# Side-chain substitutions in a minibinder against hydroxyisourate hydrolase

Target, hydroxyisourate hydrolase from Catenulispora pinistramenti: MTGQEYGHNDQESVRPGHRYPYRRQGDAIHKDPDSHGKMAISVHICDGAMCTPAADLGVRLRRRIENCPDESYEGRTDSNGFLRFVVEPASWSRLYQIEADLAAYYVIAGVIPSLTAASVELSVMGSSEPLHLSLLISPSSFIVYTANLVPRPD

Starting 68-residue minibinder: MRYELLYEIIATAVDADGTETAREIGEREFDLDAPRSEIEAWLRERIAAWIRSSGAPFRLFPLPPVLR

This is the structural model for those sequences.
């Protein structure tokens, strides 16, 4: 018996900019005590073409909250490819967009990328804190992934 | 009790037909005593299978850890 119930790719889900609700879950033991009641969003980026951390890469995080002005946060990854944003928590699901500046990053290596930015809208944002995003980039492709592990009653 | 892994994978590649993006949102149950390395390996293989099946010019890479 496979454990895959709804990991199926949803190709006809042409997004109208809206996600179905996530499963609600109980507390994860991964709370970040340094957030002081704010939400931490951490990003870890590796360069899959060079097999190195993607250091000094510019990243923008945008957040859309209904009936509020859009929020924008910017930063650069450190020598290990990490970047952390601390933002005000939300009481309900909202849309996050992350954009990494591949053009500026690859020009230092003398590479002209086919993608000038790794830009993606995230759908899994409303149900967990803290949030950790992993990116694997190359001049012509990228993968973004996130996962949370939560205990469930049997 | 069991663990539930909630995950999202989004992949974009440029090829001769332009830019393609695909997305998977899913859940997977694990036993409470499943080692974290098993859960991480499952997710890594899921991502790798995506790369292989895409037909786009992805390269297989070391994947950053996702469970911290």
């Amino acid at each position: 018996m496979t454990g895959q119930e709804y990991g199926h790719n949803d190709q006809e889900s042409v997004r109208p900019g809206h996600r179905y609700p996530y499963r609600r879950q109980g507390d994860a033991i991964h709370k970040d005590p340094d957030s002081h009641g704010k939400m931490a969003i951490s990003v870890h980026i590796c360069d899959g073409a060079m097999c190195t951390p993607a250091a000094d890469l510019g990243v923008r995080l945008r957040r859309r909250i209904e009936n509020c002005p859009d929020e924008s946060y910017e930063g650069r990854t450190d020598s290990n490819g990490f970047l952390r944003f601390v933002v005000e928590p939300a009481s309900w699901s909202r849309l996050y967009q992350i954009e990494a500046d591949l053009a500026a990053y690859y020009v230092i290596a003398g590479v002209i990328p086919s993608l000038t930015a790794a830009s993606v809208e995230l759908s899994v944002m409303g149900s967990s804190e803290p949030l950790h995003l992993s990116l694997l980039i190359s001049p012509s492709s990228f993968i973004v992934y996130t996962a949370n592990l939560v205990p469930r009653p049997d | 009790m069991r663990y539930e892994l909630l995950y999202e994978i989004i992949a974009t590649a440029v090829d001769a037909d332009g830019t393609e993006t695909a997305r998977e949102i899913g859940e997977r149950e694990f036993d409470l005593d499943a080692p974290r390395s098993e859960i991480e390996a499952w997710l890594r293989e899921r991502i790798a299978a995506w790369i292989r099946s895409s037909g786009a010019p992805f390269r297989l890479f070391p994947l950053p850890p996702v469970l911290r």

The binder's first strand pairs through backbone hydrogen bonds with target residues Ser140 to Arg152. Its helix lies over target Ile143, Tyr145 and Leu149, and its C-terminal loop reaches target His44, Cys46, Cys51 and Ser134. All structures and binding outcomes here come from computational prediction, not measurement. Each design is compared with the template, the best design up to that point.

(1) p.Phe58Ile replaces a loop residue that rests on target Ser141 and Ile143. Predicted affinity increases, and this design becomes the template. The pose shifts, and Ile58 keeps both partners while adding target Gly48 and Leu136. A compact, branched side chain probably fits this largely nonpolar patch better than a ring.

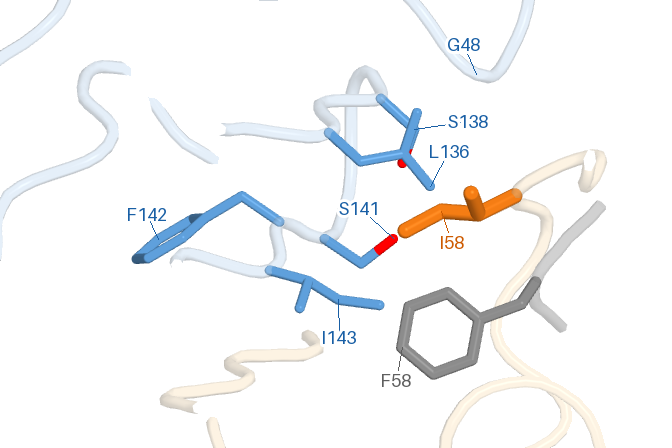
p.Phe58Ile near target Gly48, Leu136, Ser141 and Ile143, with the old side chain gray, the new one orange and target residues blue. These views use one predicted model apiece and draw its polar contacts as dashes; the description keeps to bonds found in a majority of the models.

(2) p.Pro62Tyr alters a loop proline with no steady target contact in the template. The substitution is predicted to diminish binding and is dropped. Tyr62 does reach target Cys51, so the cost may lie in losing proline's restraint on the loop.

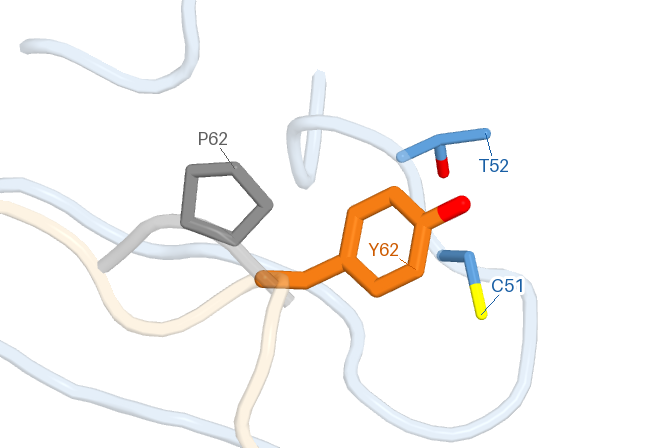
p.Pro62Tyr beside target Cys51 and Thr52.

(3) p.Glu4Leu, p.Glu20Arg and p.Phe61Tyr are combined. Glu4 pairs its backbone with target Val150, Glu20 has no steady partner, and Phe61 lies against target Cys46, Asp47, Cys51 and Leu136. The set is predicted to stabilize the complex and enters the template. Leu4 keeps the pairing and adds packing against target Arg152, Arg20 stays free, and Tyr61 only grazes Cys51. Binder Trp50 now meets target Ile143. Leucine may suit the aliphatic stem of Arg152, but no substitution can be credited individually.

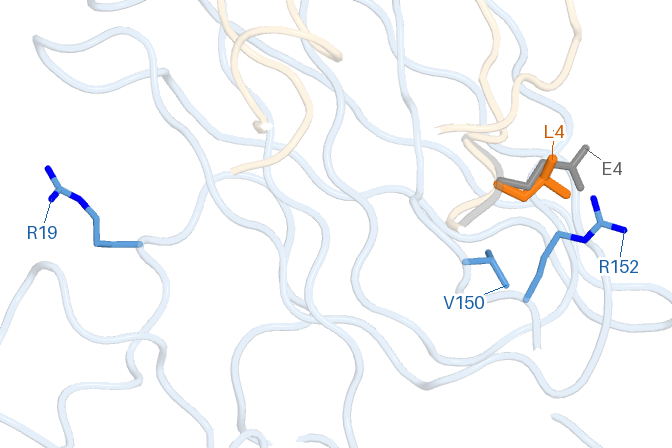
p.Glu4Leu with target Arg19, Val150 and Arg152.

(4) p.Pro62Tyr is applied to the new template, where Pro62 sits against target Cys46, Cys51 and Thr52. The design is expected to be a weaker binder and is not kept. Tyr62 retains these partners and adds target Pro53, but binder Trp50 and Ile58 lose contacts. Proline again seems to matter for loop shape.

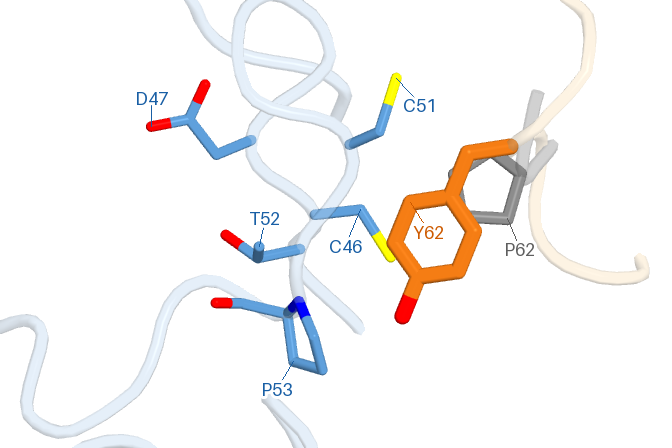
p.Pro62Tyr near target Cys46, Cys51, Thr52 and Pro53, with the old binder overlaid on the new pose.

(5) p.Ala22Arg changes a second-strand residue with no steady partner, and p.Tyr61Gln replaces the ring grazing target Cys51. Predicted affinity decreases, so the template stands. Neither new side chain engages the target, and the contacts offer little explanation.

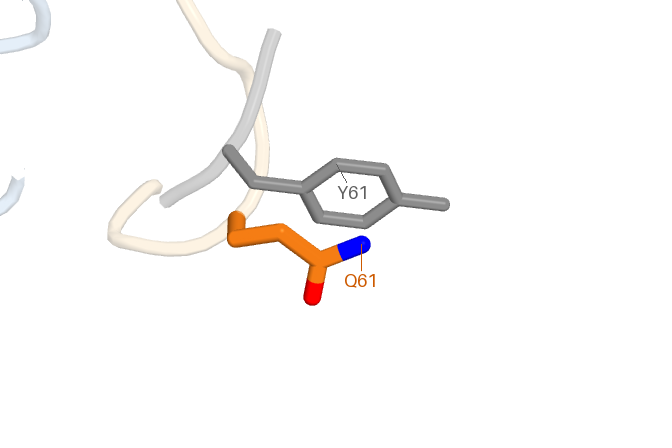
p.Tyr61Gln, with no target residue close enough to draw.

(6) p.Ile10Leu, p.Ile47Met and p.Tyr61Phe come together. Strand residue Ile10 contacts target Val120 and Leu122, helix residue Ile47 covers target Ile143 and Tyr145, and Tyr61 brushes target Cys51. They are predicted to destabilize the complex greatly and are discarded. Met47 keeps its partners and Phe61 gains some, but Leu10 retains only its backbone bond to target Val144. Lost packing beside the paired strands is a plausible cause, though not an isolated one.

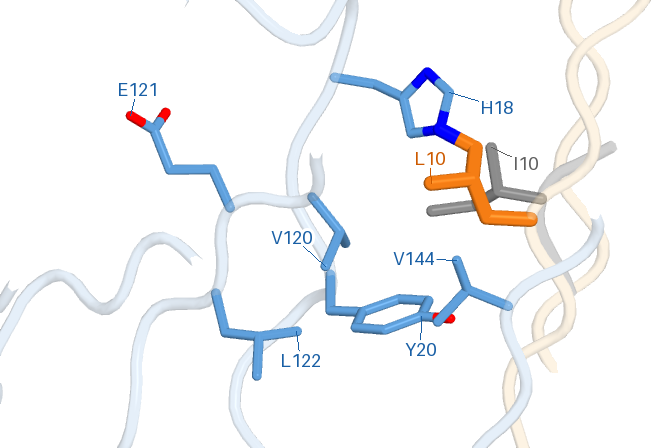
p.Ile10Leu with target Val120, Leu122 and Val144.

(7) p.Leu5Gln, p.Ile9Val and p.Pro57Arg affect two strand residues and a loop residue. Leu5 rests on target Ala147 and Leu149, Ile9 on target Tyr145, and Pro57 skims target Ser138 and Ser140. This design is expected to be a far weaker binder and is set aside. The model cannot place it reliably, so new contacts are unknown. A polar amide at the nonpolar site of Leu5 is one possible cause.

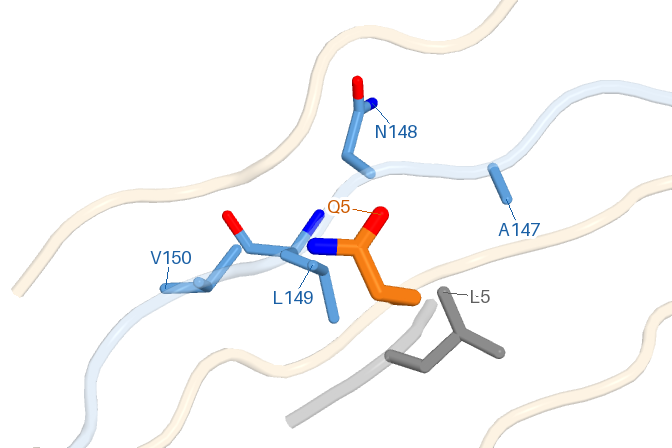
p.Leu5Gln overlaid on the earlier pose, near target Ala147 and Leu149.

(8) p.Ala11Asp, p.Thr12Ser and p.Ala13Asp alter consecutive strand positions. Ala11 lightly touches target Phe142 and Ile143, Thr12 pairs with and packs against Phe142, and Ala13 grazes target Ser140 and Ser141. Predicted affinity decreases sharply, and none is retained. In a shifted pose, Ser12 keeps its contacts, Asp11 meets Ile143 and Asp13 meets Ser141, while binder Leu5, Leu6 and Ile10 lose packing. Aspartate favors strands poorly, and its charge is probably costly beside Ile143.

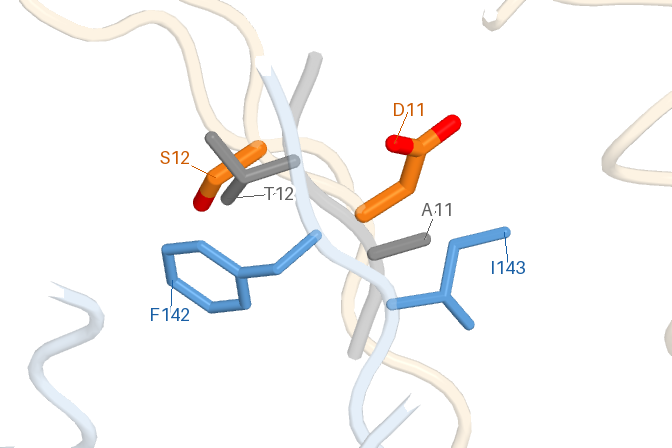
p.Thr12Ser and p.Ala11Asp against target Phe142 and Ile143, with the old binder overlaid on the new pose.

(9) p.Tyr3Phe, p.Ile47Phe and p.Ile58Thr are tested jointly. Tyr3 lies on target Leu149 and Pro151, Ile47 on target Ile143 and Tyr145, and Ile58 on target Gly48 and Leu136 to Ser138. The combination is predicted to diminish binding severely, leaving the template in place. Phe3 keeps its partners, Phe47 adds Leu136, and Thr58 trades its packing for a hydrogen bond to target Ser141. The pose shifts, perhaps from extra bulk at 47 or lost nonpolar surface at 58.

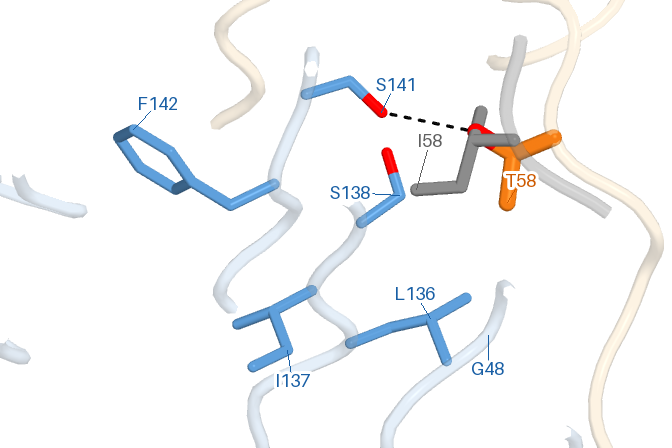
p.Ile58Thr among target Gly48, Leu136, Ser138 and Ser141.

(10) p.Leu4Thr, p.Ile39Val and p.Arg59Ala all shorten side chains. Leu4 contacts target Arg152, helix residue Ile39 contacts target Leu149, and loop residue Arg59 touches target Gly48 and Cys51. Predicted affinity is essentially unchanged, and the template stays. Ala59 loses Cys51, but these residues otherwise keep their contacts, including backbone bonds to target Val150 and Gly48. Side-chain length seems to matter little here.

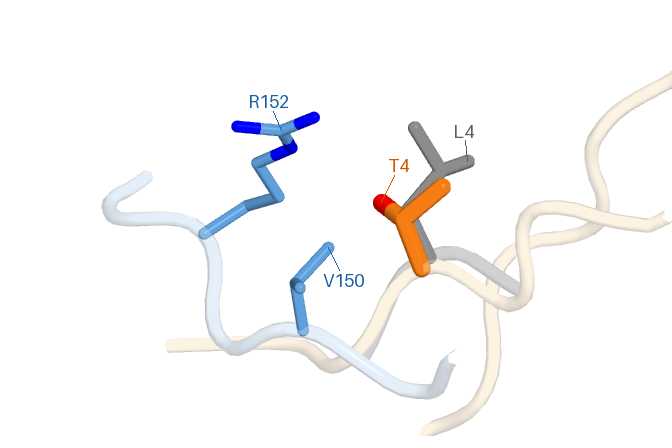
p.Leu4Thr with target Val150 and Arg152.

(11) p.Ala13Tyr accompanies the loop substitutions p.Leu63Phe and p.Pro64Asp. Ala13 skims target Ser140 and Ser141, Leu63 rests on target Leu136 and Tyr145, and Pro64 nestles among target His44, Cys46, Ser134 and Tyr145. The design is predicted to destabilize the complex and is dropped. The pose shifts, Tyr13 meets Ser141, and Phe63 only brushes His44. Asp64 hydrogen-bonds to His44 and Tyr145, which probably fails to offset the lost loop packing.

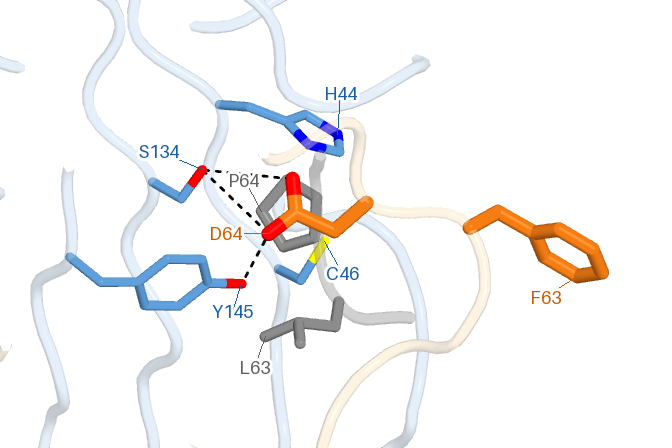
p.Pro64Asp and p.Leu63Phe near target His44, Cys46, Ser134 and Tyr145, with the old binder overlaid on the new pose.

(12) p.Tyr7Phe, p.Ile10Val and p.Arg59Asn replace residues touching target Ala147, target Val120 and Leu122, and target Gly48 and Cys51, respectively. A weaker binder is expected, and the template is retained. Phe7 keeps Ala147, and Asn59 keeps Cys51 and its backbone bond to Gly48. Val10 holds Val120 but misses Leu122. Together with design 6, this suggests that position 10 needs both the branching and the reach of isoleucine.

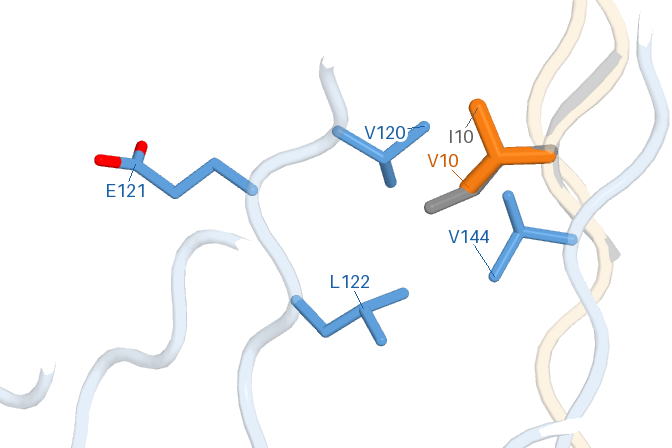
p.Ile10Val with target Val120, Leu122 and Val144.

(13) p.Val14Leu, p.Glu29Asp and p.Leu43Phe are combined. Strand residue Val14 contacts target Ser114 and Leu115, Glu29 on the third strand forms a salt bridge with target Arg152, and helix residue Leu43 grazes target Ala147. They are predicted to diminish binding and are not adopted. Leu14 and Asp29 preserve those interactions and Phe43 reaches target Tyr145, while binder Trp50 loses target Ile143. The added ring may displace the helix, but the cause is unclear.

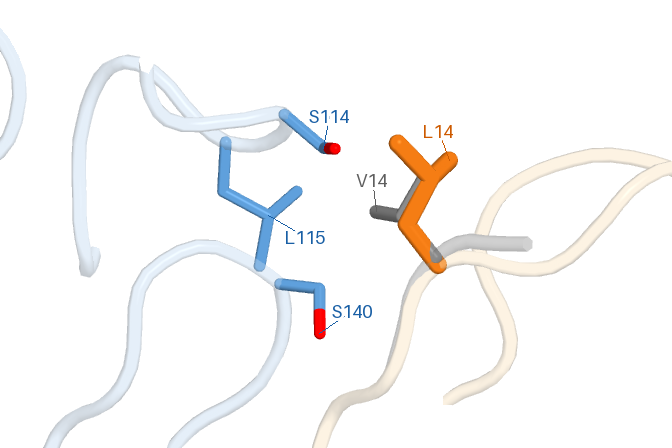
p.Val14Leu with target Ser114, Leu115 and Ser140.

(14) p.Thr12Val changes the strand residue paired with target Phe142, and p.Ile51Leu changes a helix residue on target Ile143. Predicted affinity decreases, and both are dropped. Each new residue keeps its partner, although binder Leu6, Arg23 and Arg59 lose contacts elsewhere. The local contacts do not explain the result.

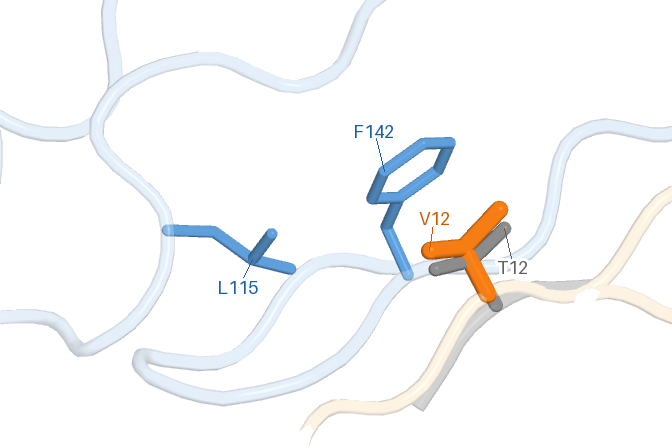
p.Thr12Val near target Leu115 and Phe142, with the old binder overlaid on the new pose.

(15) p.Leu63Glu replaces the loop leucine lying on target Leu136 and Tyr145. It is predicted to destabilize the complex, so Leu63 stays. Glu63 finds no steady partner, the pose shifts, and binder Leu5 and Ile10 also lose packing. Leu63 appears to be a hydrophobic anchor that a carboxylate cannot replace.

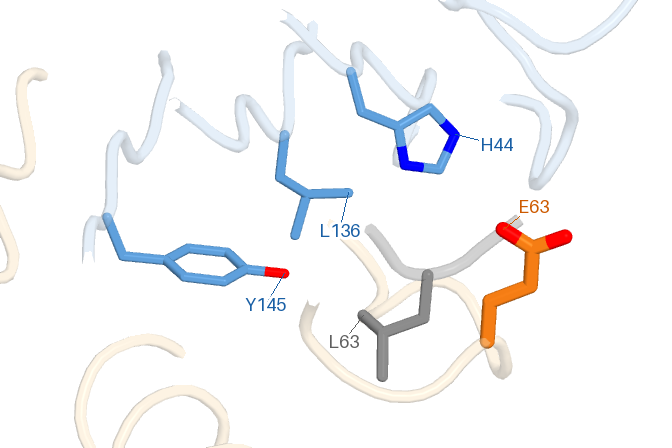
p.Leu63Glu near target His44, Leu136 and Tyr145.

(16) p.Thr12Val is tested alone, at the position facing target Phe142. Predicted binding is about the same, and the template holds. Val12 preserves the backbone pairing and packing, so the threonine hydroxyl seems dispensable. This points to p.Ile51Leu, alone or in combination, as the liability in design 14.

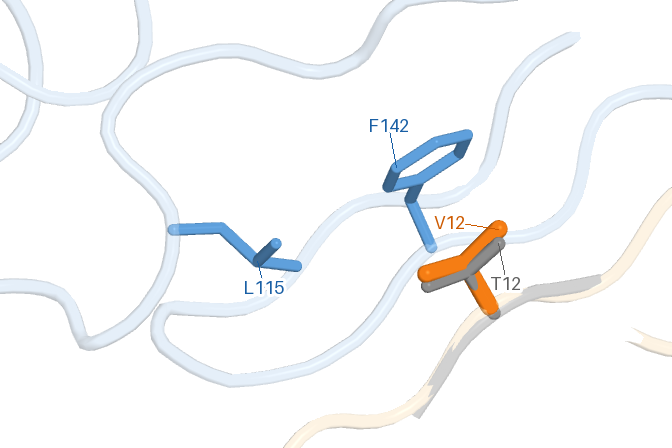
p.Thr12Val alone beside target Leu115 and Phe142, with the old binder overlaid on the new pose.

(17) p.Trp50Phe changes a helix residue resting on target Ile143, and p.Ala56Leu a loop residue skimming target Ser141. The pair is predicted to boost binding and joins the template. Neither new residue steadily touches the target. Binder Leu60 gains Ile143 as Ile47 loses it, Ile58 gains Ser141 but loses target Gly48, and Tyr61 settles on target Cys51. The benefit is probably indirect, through repacking of helix and loop.

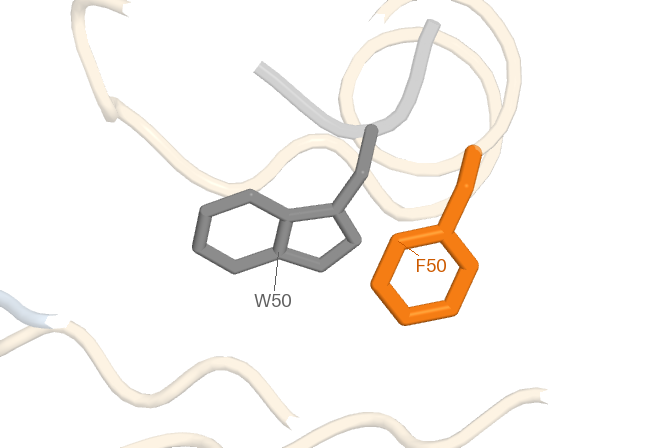
p.Trp50Phe, with the old binder overlaid on the new pose and no target residue close enough to draw.

(18) p.Ile58Phe, p.Pro62Phe and p.Val66Leu enlarge loop residues. Ile58 contacts target Ser141 and Ile143, Pro62 contacts target Cys46 and Cys51, and Val66 contacts target Ser134 and Tyr145 to Ala147. The design is expected to be a much weaker binder and is discarded. Phe58 adds target Phe142, but Phe62 keeps only Cys46 and Leu66 only Tyr145. Rings at 58 and 62 were already disfavored individually, so several poor fits may add up.

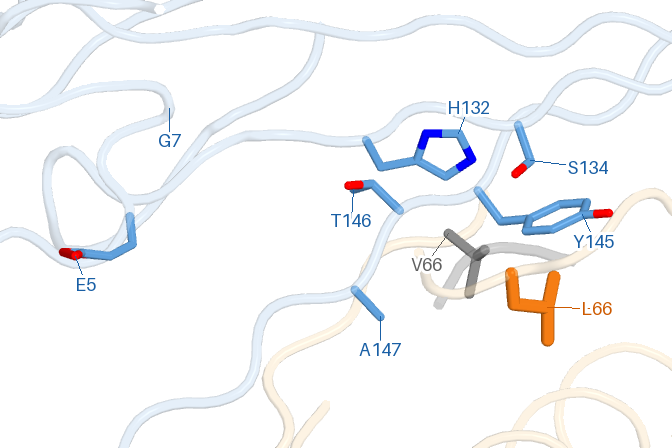
p.Val66Leu near target Ser134, Tyr145, Thr146 and Ala147.

Design 17 is the best overall and is expected to be a far stronger binder than the start, with a confidently modelled interface. It carries p.Glu4Leu, p.Glu20Arg, p.Trp50Phe, p.Ala56Leu, p.Phe58Ile and p.Phe61Tyr.

Final sequence: MRYLLLYEIIATAVDADGTRTAREIGEREFDLDAPRSEIEAWLRERIAAFIRSSGLPIRLYPLPPVLR

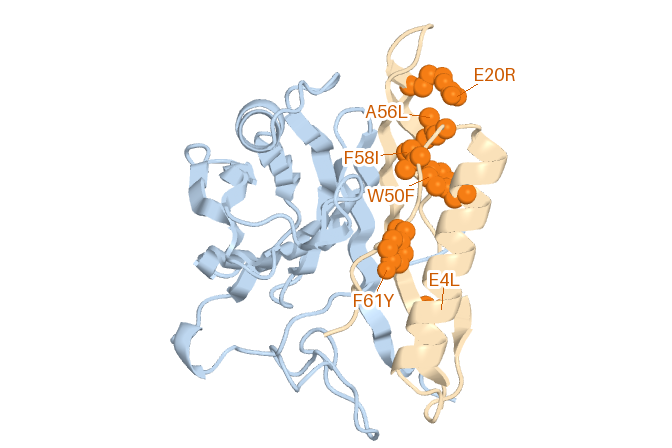
The final complex, with the target pale blue, the binder pale orange and side chains that differ from the start as orange spheres.

The predictions favor a binder strand paired along target Ser140 to Arg152 and flanked by nonpolar side chains. Binder Leu5 covers target Ala147 and Leu149, Ile10 spans target Val120 and Leu122, and either threonine or valine serves at position 12 against target Phe142. Around target Leu136, Ile143 and Tyr145, they favor medium-sized aliphatic residues: binder Ile47, Ile51, Ile58 and Leu63. In the loop, binder Pro62, Pro64 and Val66 fit the surface running from target Cys51 past His44 to Ser134. Binder positions 4, 39 and 59 appear to tolerate shorter side chains.

The clearest things to avoid, each tested singly, are phenylalanine at binder position 58, tyrosine at 62 and glutamate at 63. Combined substitutions also argue, less firmly, against reshaping Ile10 or Ile51 and against polar or acidic residues at 5, 11, 13 and 64. Added contacts alone do not ensure higher predicted affinity, and the favored designs preserve both the strand's packing and the loop's prolines.